Side-chain swaps in a minibinder against the mercuric resistance operon regulatory protein

The target is the mercuric resistance operon regulatory protein of Gammaproteobacteria.

Target sequence: MHYTISEAGRRAGCPAVTIRYYERIGLLPQPARGTNGYRYYTGADVERLAFVVRARELGFGLSDIGELLALAAHHDQPCQAVDEKIAGQLAAVRERIEQLTALQARLERLQAACNGRHPIDQCGILAALSPEATTAGQ

Starting minibinder sequence: GSPDDAADAIRRALRNLRRSGQGEEALQRAFAQALRQMRRAGELDDDDEPIMDRLVDIAAELSDDDPDEFLRLIDEAQ

Backbone model:
Amino acid sequence: MHYTISEAGRRAGCPAVTIRYYERIGLLPQPARGTNGYRYYTGADVERLAFVVRARELGFGLSDIGELLALAAHHDQPCQAVDEKIAGQLAAVRERIEQLTALQARLERLQAACNGRHPIDQCGILAALSPEATTAGQ
Amino acid sequence: GSPDDAADAIRRALRNLRRSGQGEEALQRAFAQALRQMRRAGELDDDDEPIMDRLVDIAAELSDDDPDEFLRLIDEAQ
Repeated sequence: MHYTISEAGRRAGCPAVTIRYYERIGLLPQPARGTNGYRYYTGADVERLAFVVRARELGFGLSDIGELLALAAHHDQPCQAVDEKIAGQLAAVRERIEQLTALQARLERLQAACNGRHPIDQCGILAALSPEATTAGQ
Repeated sequence: GSPDDAADAIRRALRNLRRSGQGEEALQRAFAQALRQMRRAGELDDDDEPIMDRLVDIAAELSDDDPDEFLRLIDEAQ
């Protein structure tokens, strides 16, 4: 079964322009061309693309996806290398959640401290954003 | 002009905006506007592989390592 770029994109869950980009940057191999000159894709091509799409959904950067593809190509490789990549991404996500949670709490405190009824020079939000407060929070 | 001329004009305009110190959000807005103009002029054809490749090249040039928003704009304009 052979697919056009649009059909491959629909099956793998990404737009055709994204497939073109992945090919341009070398993340995916250049596709075969039919007698009409158009790109065509096999079932194996669609599976590789779907792998990339799923890795992007998990938040992996393009460099990491290239490494995951290389690992997947060697079926006798220990799964531990993939597990380490997942553990690393999970740790990064947890750290980002903590940062966003702290940001949320900080904004809630500022909102509670100021209801917009003060002169601008008395605004707690602007005072909290001053260079001294920002330096203390870094 | 032709779709190729339109893509060349977009590339030049966005390079000029970048050179003038405009941030990426301004480039994205200008790109989106230009794509809408191409579509209204009948110059944006989904199956025209050369024009689609040219637009992807522009997106890659302007986005450093984060092309997703530019790519989304191309996809939405189709």

All structures here are computer models, and all effects on binding are predicted from them rather than measured.

The first step makes two swaps in the binder, P67Y and Q78W. Pro67, in helix 4, rests against the target's Tyr21, while the terminal Gln78 grazes its Val17. The direction of predicted binding is sharply downward. The variant has no reliable placement on the target, so its contacts cannot be read. One or both bulky rings may be hard to accommodate. The starting design remains the baseline.

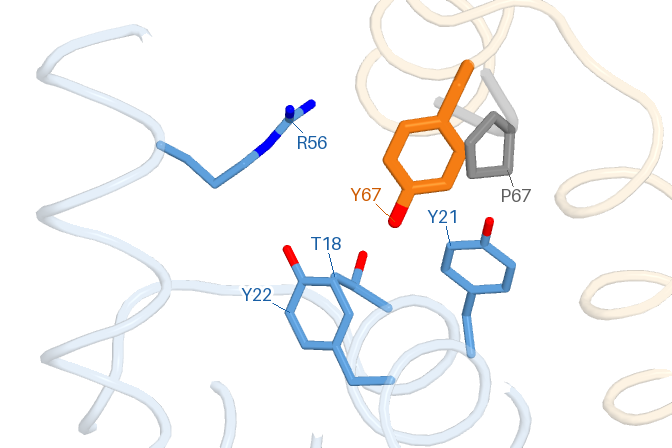
P67Y, with the old side chain in gray, the new one in orange, and target residues Thr18, Tyr21, Tyr22 and Arg56 in blue. In every panel, a dashed line is a polar contact in that particular model; the text follows the consensus of the predictions, so the two can differ.

Next come D68F and L71K, both in helix 4. Asp68 has no lasting contact, whereas Leu71 lies against the target's Tyr21. Upon these swaps, the complex is predicted to form far less readily, and no convincing arrangement emerges. A charged lysine probably replaces leucine poorly against an aromatic ring, although the two effects cannot be separated here.

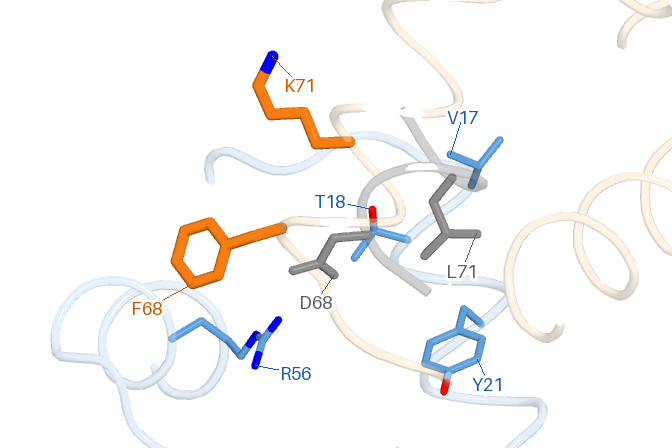
L71K and D68F, overlaid on the baseline pose, with target residues Val17, Thr18, Tyr21 and Arg56.

D64V and D75Y replace a loop aspartate with no regular partner and a helix 4 aspartate that brushes the target's Pro15 and Val17. Swapping them in is expected to leave a much weaker binder. Its position becomes uncertain, and the sparse original contacts do not explain so large a loss.

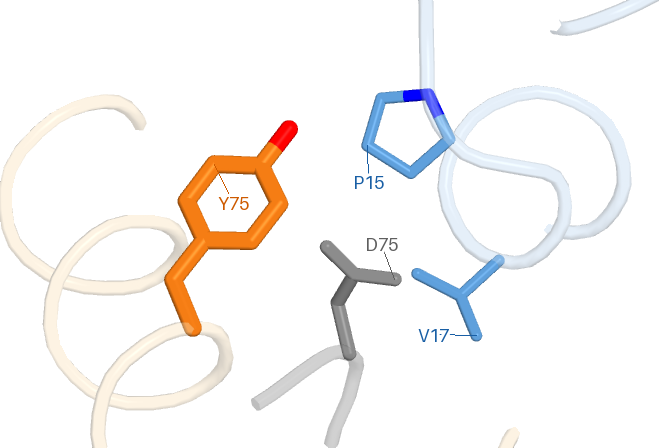
D75Y, overlaid on the baseline pose, with the target's Pro15 and Val17.

The next step combines E49Y and D53M. Glu49, in a binder loop, forms salt bridges with the target's Arg33 and Arg39 and touches its Tyr38. Asp53, in helix 3, pairs with the target's Arg20 and Arg39. Introduced together, the swaps give a severely compromised predicted affinity. No dependable complex is found, plausibly because neutral side chains leave these arginines without countercharges.

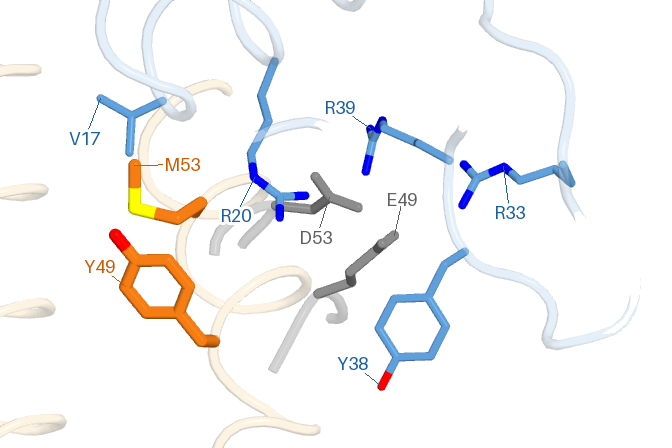
E49Y and D53M, overlaid on the baseline pose, with target residues Arg20, Arg33, Tyr38 and Arg39.

D53Q turns the same arginine-binding aspartate into an amide, while I74Y enlarges a helix 4 residue that meets the target's Val17. Assuming the binder acquires both, the modelled complex will be far less stable. Its geometry is unresolved. Glutamine can form hydrogen bonds but not salt bridges, and tyrosine may crowd the valine.

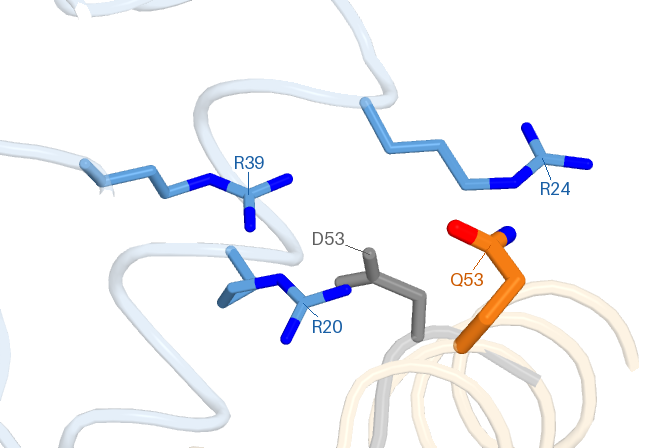
D53Q with the target's Arg20, Arg24 and Arg39.

A60D and P67L follow. Ala60, in helix 3, sits against the target's Tyr21 and Arg24, and the binder's Pro67 shares that tyrosine. Predicted binding moves downward, again without a trustworthy pose. An aspartate might suit the arginine, but placing charge beside the ring, or giving up proline's rigidity, could cost more.

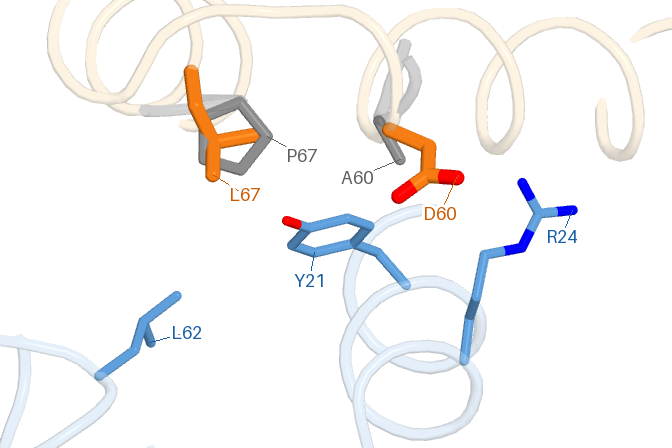
A60D and P67L with the target's Tyr21, Arg24 and Leu62.

Still on the starting design, the next step makes S2P, E49D and D68F. The binder's Ser2 and Asp68 have no stable contacts, while its Glu49 reaches target residues Arg33, Tyr38 and Arg39. Upon these swaps, the complex is predicted to form more readily, and all three enter the baseline.

Phe68 now nestles among the target's Tyr21, Tyr22, Arg56 and Leu62. Pro2 makes no persistent contact, the shorter Asp49 only skims the target's Arg20, and the binder's Asp46 gains a hydrogen bond to the target's Tyr38. Burial of the phenyl ring is the likeliest benefit, though it is not isolated. The result also points toward L71K as the trouble in the earlier pairing with D68F.

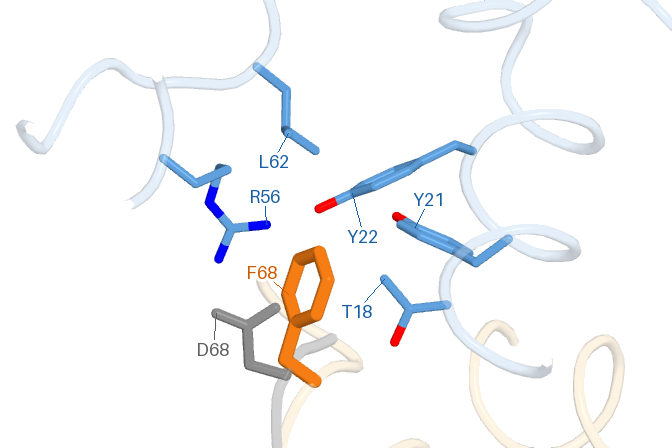
D68F with the target's Thr18, Tyr21, Tyr22, Arg56 and Leu62.

M52L and F68M change Met52, which lies along the target's Arg20 from helix 3, and the newly placed phenylalanine. Swapping them in should, by prediction, leave a weaker binder. Leu52 keeps its contact, but Met68 holds only Tyr21 of its former target partners. The binder's Asp48 gains a salt bridge to the target's Arg20, while Val56 parts from the target's Val17. A flexible methionine probably fills the site less well than a flat ring.

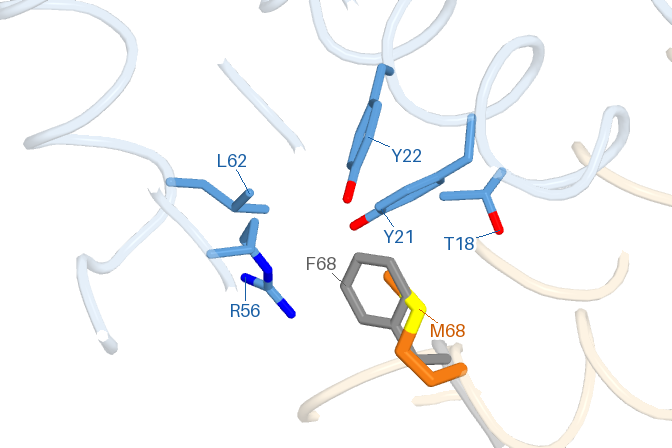
F68M with the target's Thr18, Tyr21, Tyr22, Arg56 and Leu62.

F68M next appears with D47N and Q78R. In the baseline, the loop residue Asp47 touches and hydrogen-bonds to the target's Ser6, and its backbone bonds to the target's Arg20. Gln78 scarcely reaches the target's Val17. Introduced into the binder, the trio gives a reduced computed affinity.

Asn47 retains just the serine hydrogen bond, Arg78 finds no steady partner, and Asp46 trades the target's Tyr38 for a backbone bond to its Arg20. Met68 again meets only the target's Tyr21, suggesting a cause shared with the previous step.

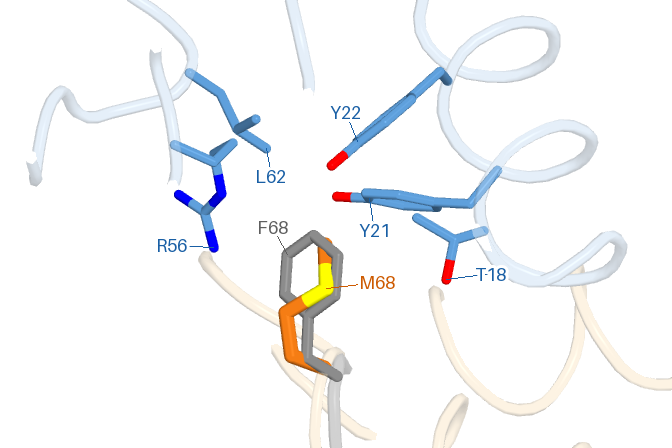
F68M in this variant, with target residues Tyr21, Tyr22, Arg56 and Leu62.

D46M replaces the aspartate bonded to the target's Tyr38, and F68Y adds a hydroxyl to the ring beside the target's Tyr21 and Tyr22. If the binder acquires both, the complex is expected to be less stable. Tyr68 has no sustained contact. Met46 bonds through its backbone to the target's Arg20, while Asp47 loses that interaction and its packing against the target's Ser6. The hydroxyl may be unwelcome where phenylalanine fits, though the disturbed loop could also contribute.

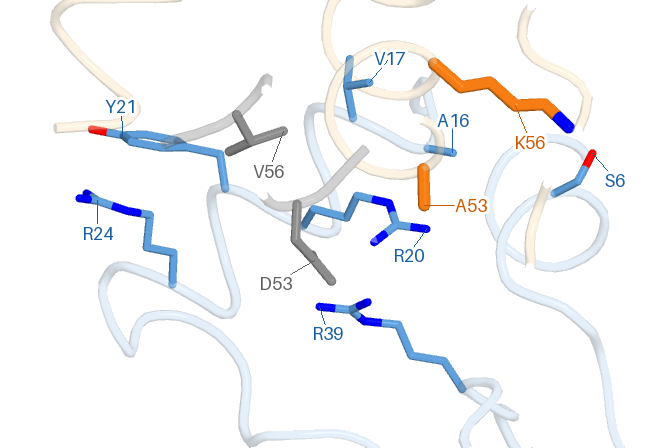
F68Y with the target's Thr18, Tyr21, Tyr22, Arg56 and Leu62.

D53A and V56K both fall in helix 3, where Asp53 pairs with the target's Arg20 and Arg39, and Val56 fits against its Val17, Arg20 and Tyr21. The computed direction of binding is steeply downward, with no settled pose. Removing an acid and adding a base beside arginines probably turns attraction into repulsion.

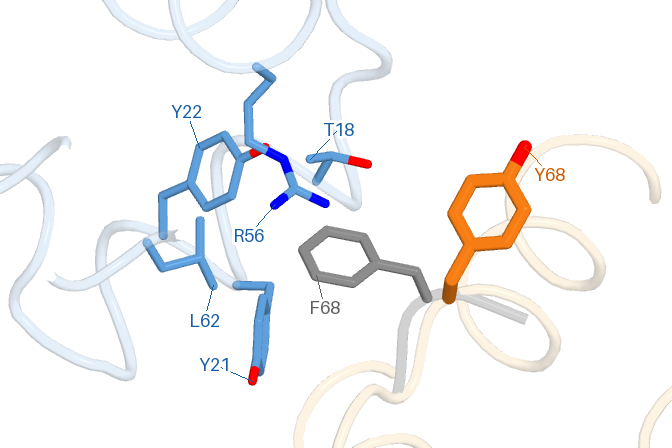
V56K and D53A, overlaid on the baseline pose, with target residues Val17, Arg20, Tyr21 and Arg39.

The next step joins D57E, A60P and L71S. The binder's Asp57 forms a salt bridge with the target's Arg24, Ala60 adjoins that arginine, and Leu71 leans on the target's Tyr21. With these swaps, the complex is predicted to form much less readily and cannot be modelled with confidence. Proline may distort helix 3, and serine offers little of leucine's nonpolar surface.

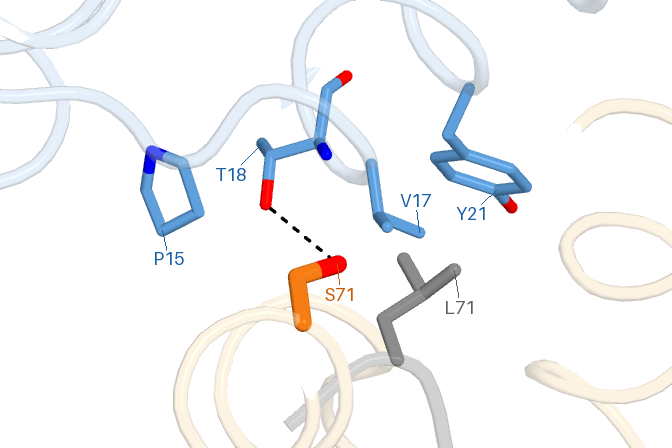
L71S with the target's Pro15, Val17, Thr18 and Tyr21.

D53S, L71K and Q78L alter the acid facing the target's Arg20 and Arg39, the leucine on its Tyr21, and the glutamine near its Val17. Swapping them in leaves a far weaker predicted binder with no clear docking position. Lost charge pairing and lost hydrophobic contact are both plausible causes, consistent with earlier steps at binder positions 53 and 71.

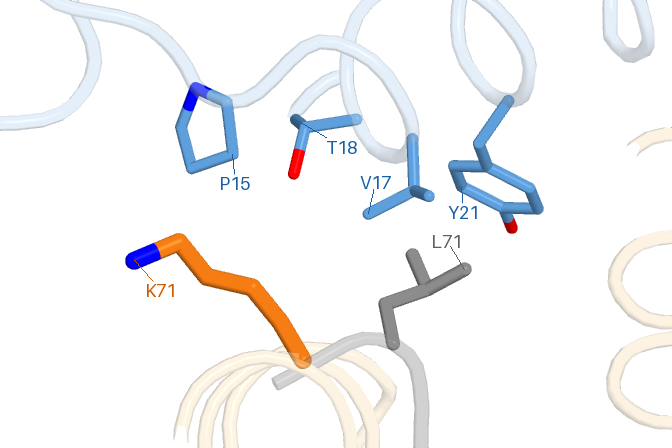
L71K, overlaid on the baseline pose, with target residues Pro15, Val17, Thr18 and Tyr21.

M52Q and F68D replace the methionine against the target's Arg20 and the ring among its Tyr21, Tyr22, Arg56 and Leu62. Together they give a compromised modelled affinity. Gln52 still meets the arginine, but Asp68 has no stable partner and the binder shifts.

New contacts, including Asp49 with the target's Arg20 and Pro67 with the target's Leu62, come as the binder's Asp46 and Asp47 lose hydrogen bonds. As with methionine and tyrosine, the loss of phenylalanine's packing is a likely cause.

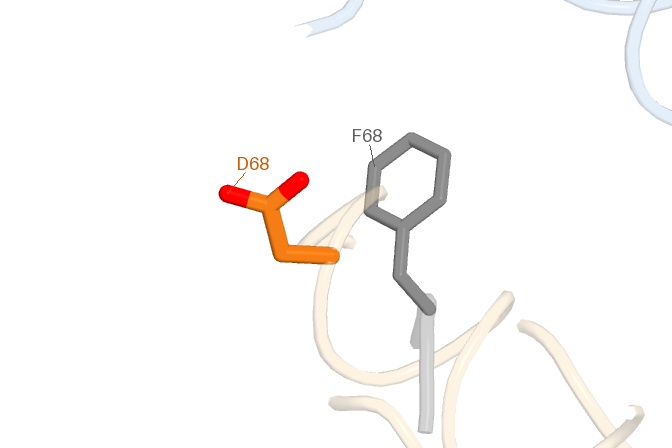
F68D, with the baseline binder overlaid on the new pose and no target residue near enough to draw.

S20R and D47V come next. The binder's Ser20, in helix 1, has no consistent contact, while Asp47 engages the target's Ser6 and, through its own backbone, the target's Arg20. Assuming the binder takes both, the complex is predicted to be more stable, and they join the baseline.

The new arginine has no steady partner either. Val47 keeps the backbone bond, and neighbouring Asp48 now lies against the target's Thr4 and Ile5 and hydrogen-bonds to the backbone of its Ser6. Phe68 gives up the target's Arg56. Valine may help the loop seat more closely, although an indirect contribution from S20R cannot be excluded.

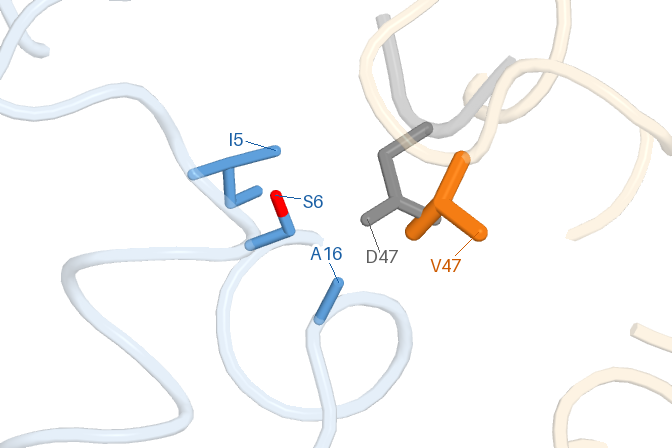
D47V with the target's Ile5, Ser6 and Ala16.

P50N and L71V are made on this baseline, where Pro50, in helix 3, touches the target's Gly37 and Tyr38, and Leu71 covers its Val17 and Tyr21. Predicted binding heads strongly downward. Val71 keeps both partners, but Asn50 disengages, and binder residues 46, 47 and 48 lose contacts with the target's Tyr38, Arg20 and Thr4, respectively. A new salt bridge from Asp49 to that arginine does not compensate. Proline may organize the preceding loop, though the shorter valine could also pack less snugly.

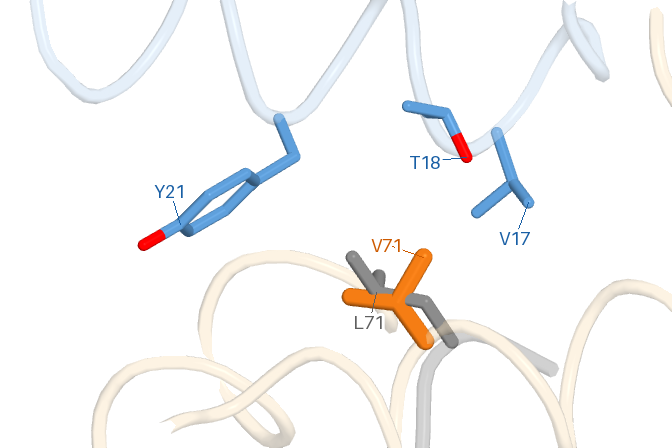
L71V with the target's Val17, Thr18 and Tyr21.

Another step brings D49E, D57E and F68M. Asp49 touches the target's Tyr38 and bonds through its backbone to the target's Arg20, Asp57 pairs with the target's Arg24, and Phe68 contacts the target's Tyr21, Tyr22 and Leu62. Upon these swaps, the complex is expected to form far less readily.

Glu49 bridges to the target's Arg20, Arg33 and Arg39, and Glu57 keeps its pairing. Yet the binder moves, Met68 merely grazes the target's Thr18, and binder residues 46 to 48 lose contacts. Extra salt bridges apparently cannot make up for a missing ring and a loosened loop.

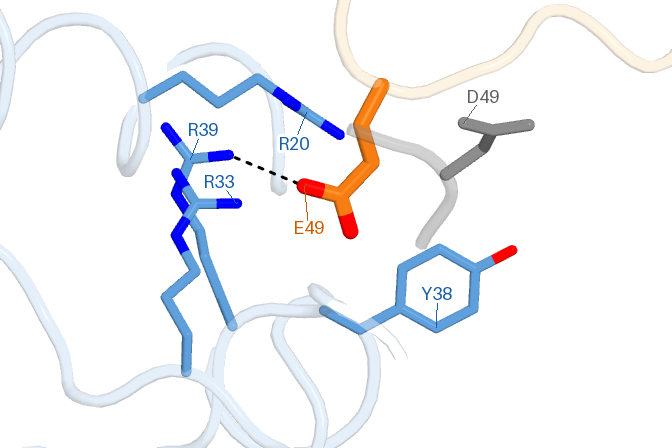
D49E with the target's Arg20, Arg33, Tyr38 and Arg39.

D46N, A60S and D75L change residues that contact the target's Tyr38, Arg24 and Pro15, respectively. Introduced into the binder, they give a greatly diminished predicted affinity. Ser60 and Leu75 keep their neighbours, but Asn46 hardly reaches the tyrosine. Asp49 also leaves that ring, and Asp53 loses its salt bridge to the target's Arg33. An amide may accept the tyrosine's hydrogen bond less well than a carboxylate, but no single swap can be blamed.

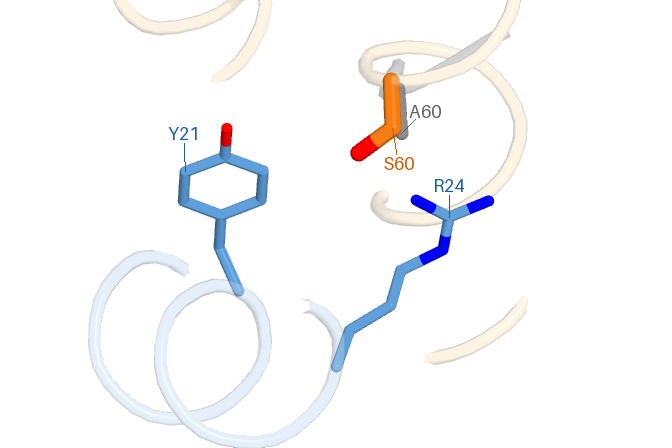
A60S with the target's Tyr21 and Arg24.

The best design overall carries S2P, S20R, D47V, E49D and D68F. It is predicted to bind far better than the starting design, and its interface is modelled with confidence.

Final sequence: GPPDDAADAIRRALRNLRRRGQGEEALQRAFAQALRQMRRAGELDDVDDPIMDRLVDIAAELSDDDPFEFLRLIDEAQ

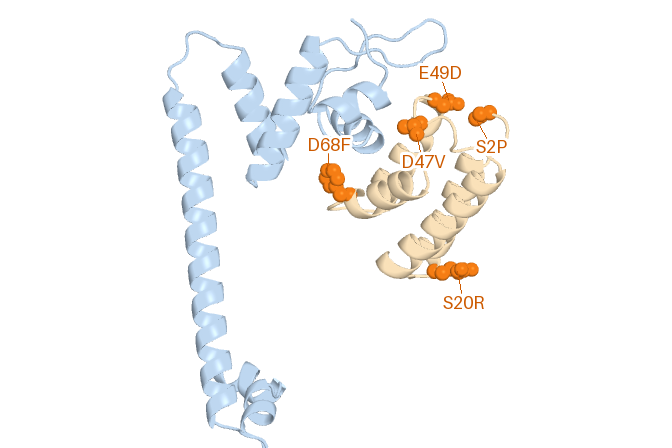
The whole final complex, with the target in pale blue, the binder in pale orange, and side chains that differ from the start as orange spheres.

For this target, the predictions favor acids facing its arginines and nonpolar side chains around its Val17 and Tyr21. On binder helix 3, Asp53 pairs with the target's Arg20, Arg33 and Arg39, and Asp57 with its Arg24, while Met52, Val56 and the small Ala60 supply packing. On helix 4, Pro67, Leu71 and Ile74 cover the nonpolar patch, with Asp75 beside the target's Pro15. Phe68 lies against the target's Tyr21, Tyr22 and Leu62, and every variant that replaces it, whether with methionine, tyrosine or aspartate, fares worse.

The predictions also favor a closely seated binder loop, with Asp46 bonding to the target's Tyr38, valine at 47, Asp48 against the target's Thr4 to Ser6, and a short acid at 49 leading into Pro50. They disfavor neutralizing position 53, putting charged or polar groups at 56, 60 or 71, replacing Pro50 or Pro67, and gaining salt bridges at the expense of packing. Because every step combines swaps, these preferences are inferences, firmest at positions 53, 68 and 71, where different variants agree.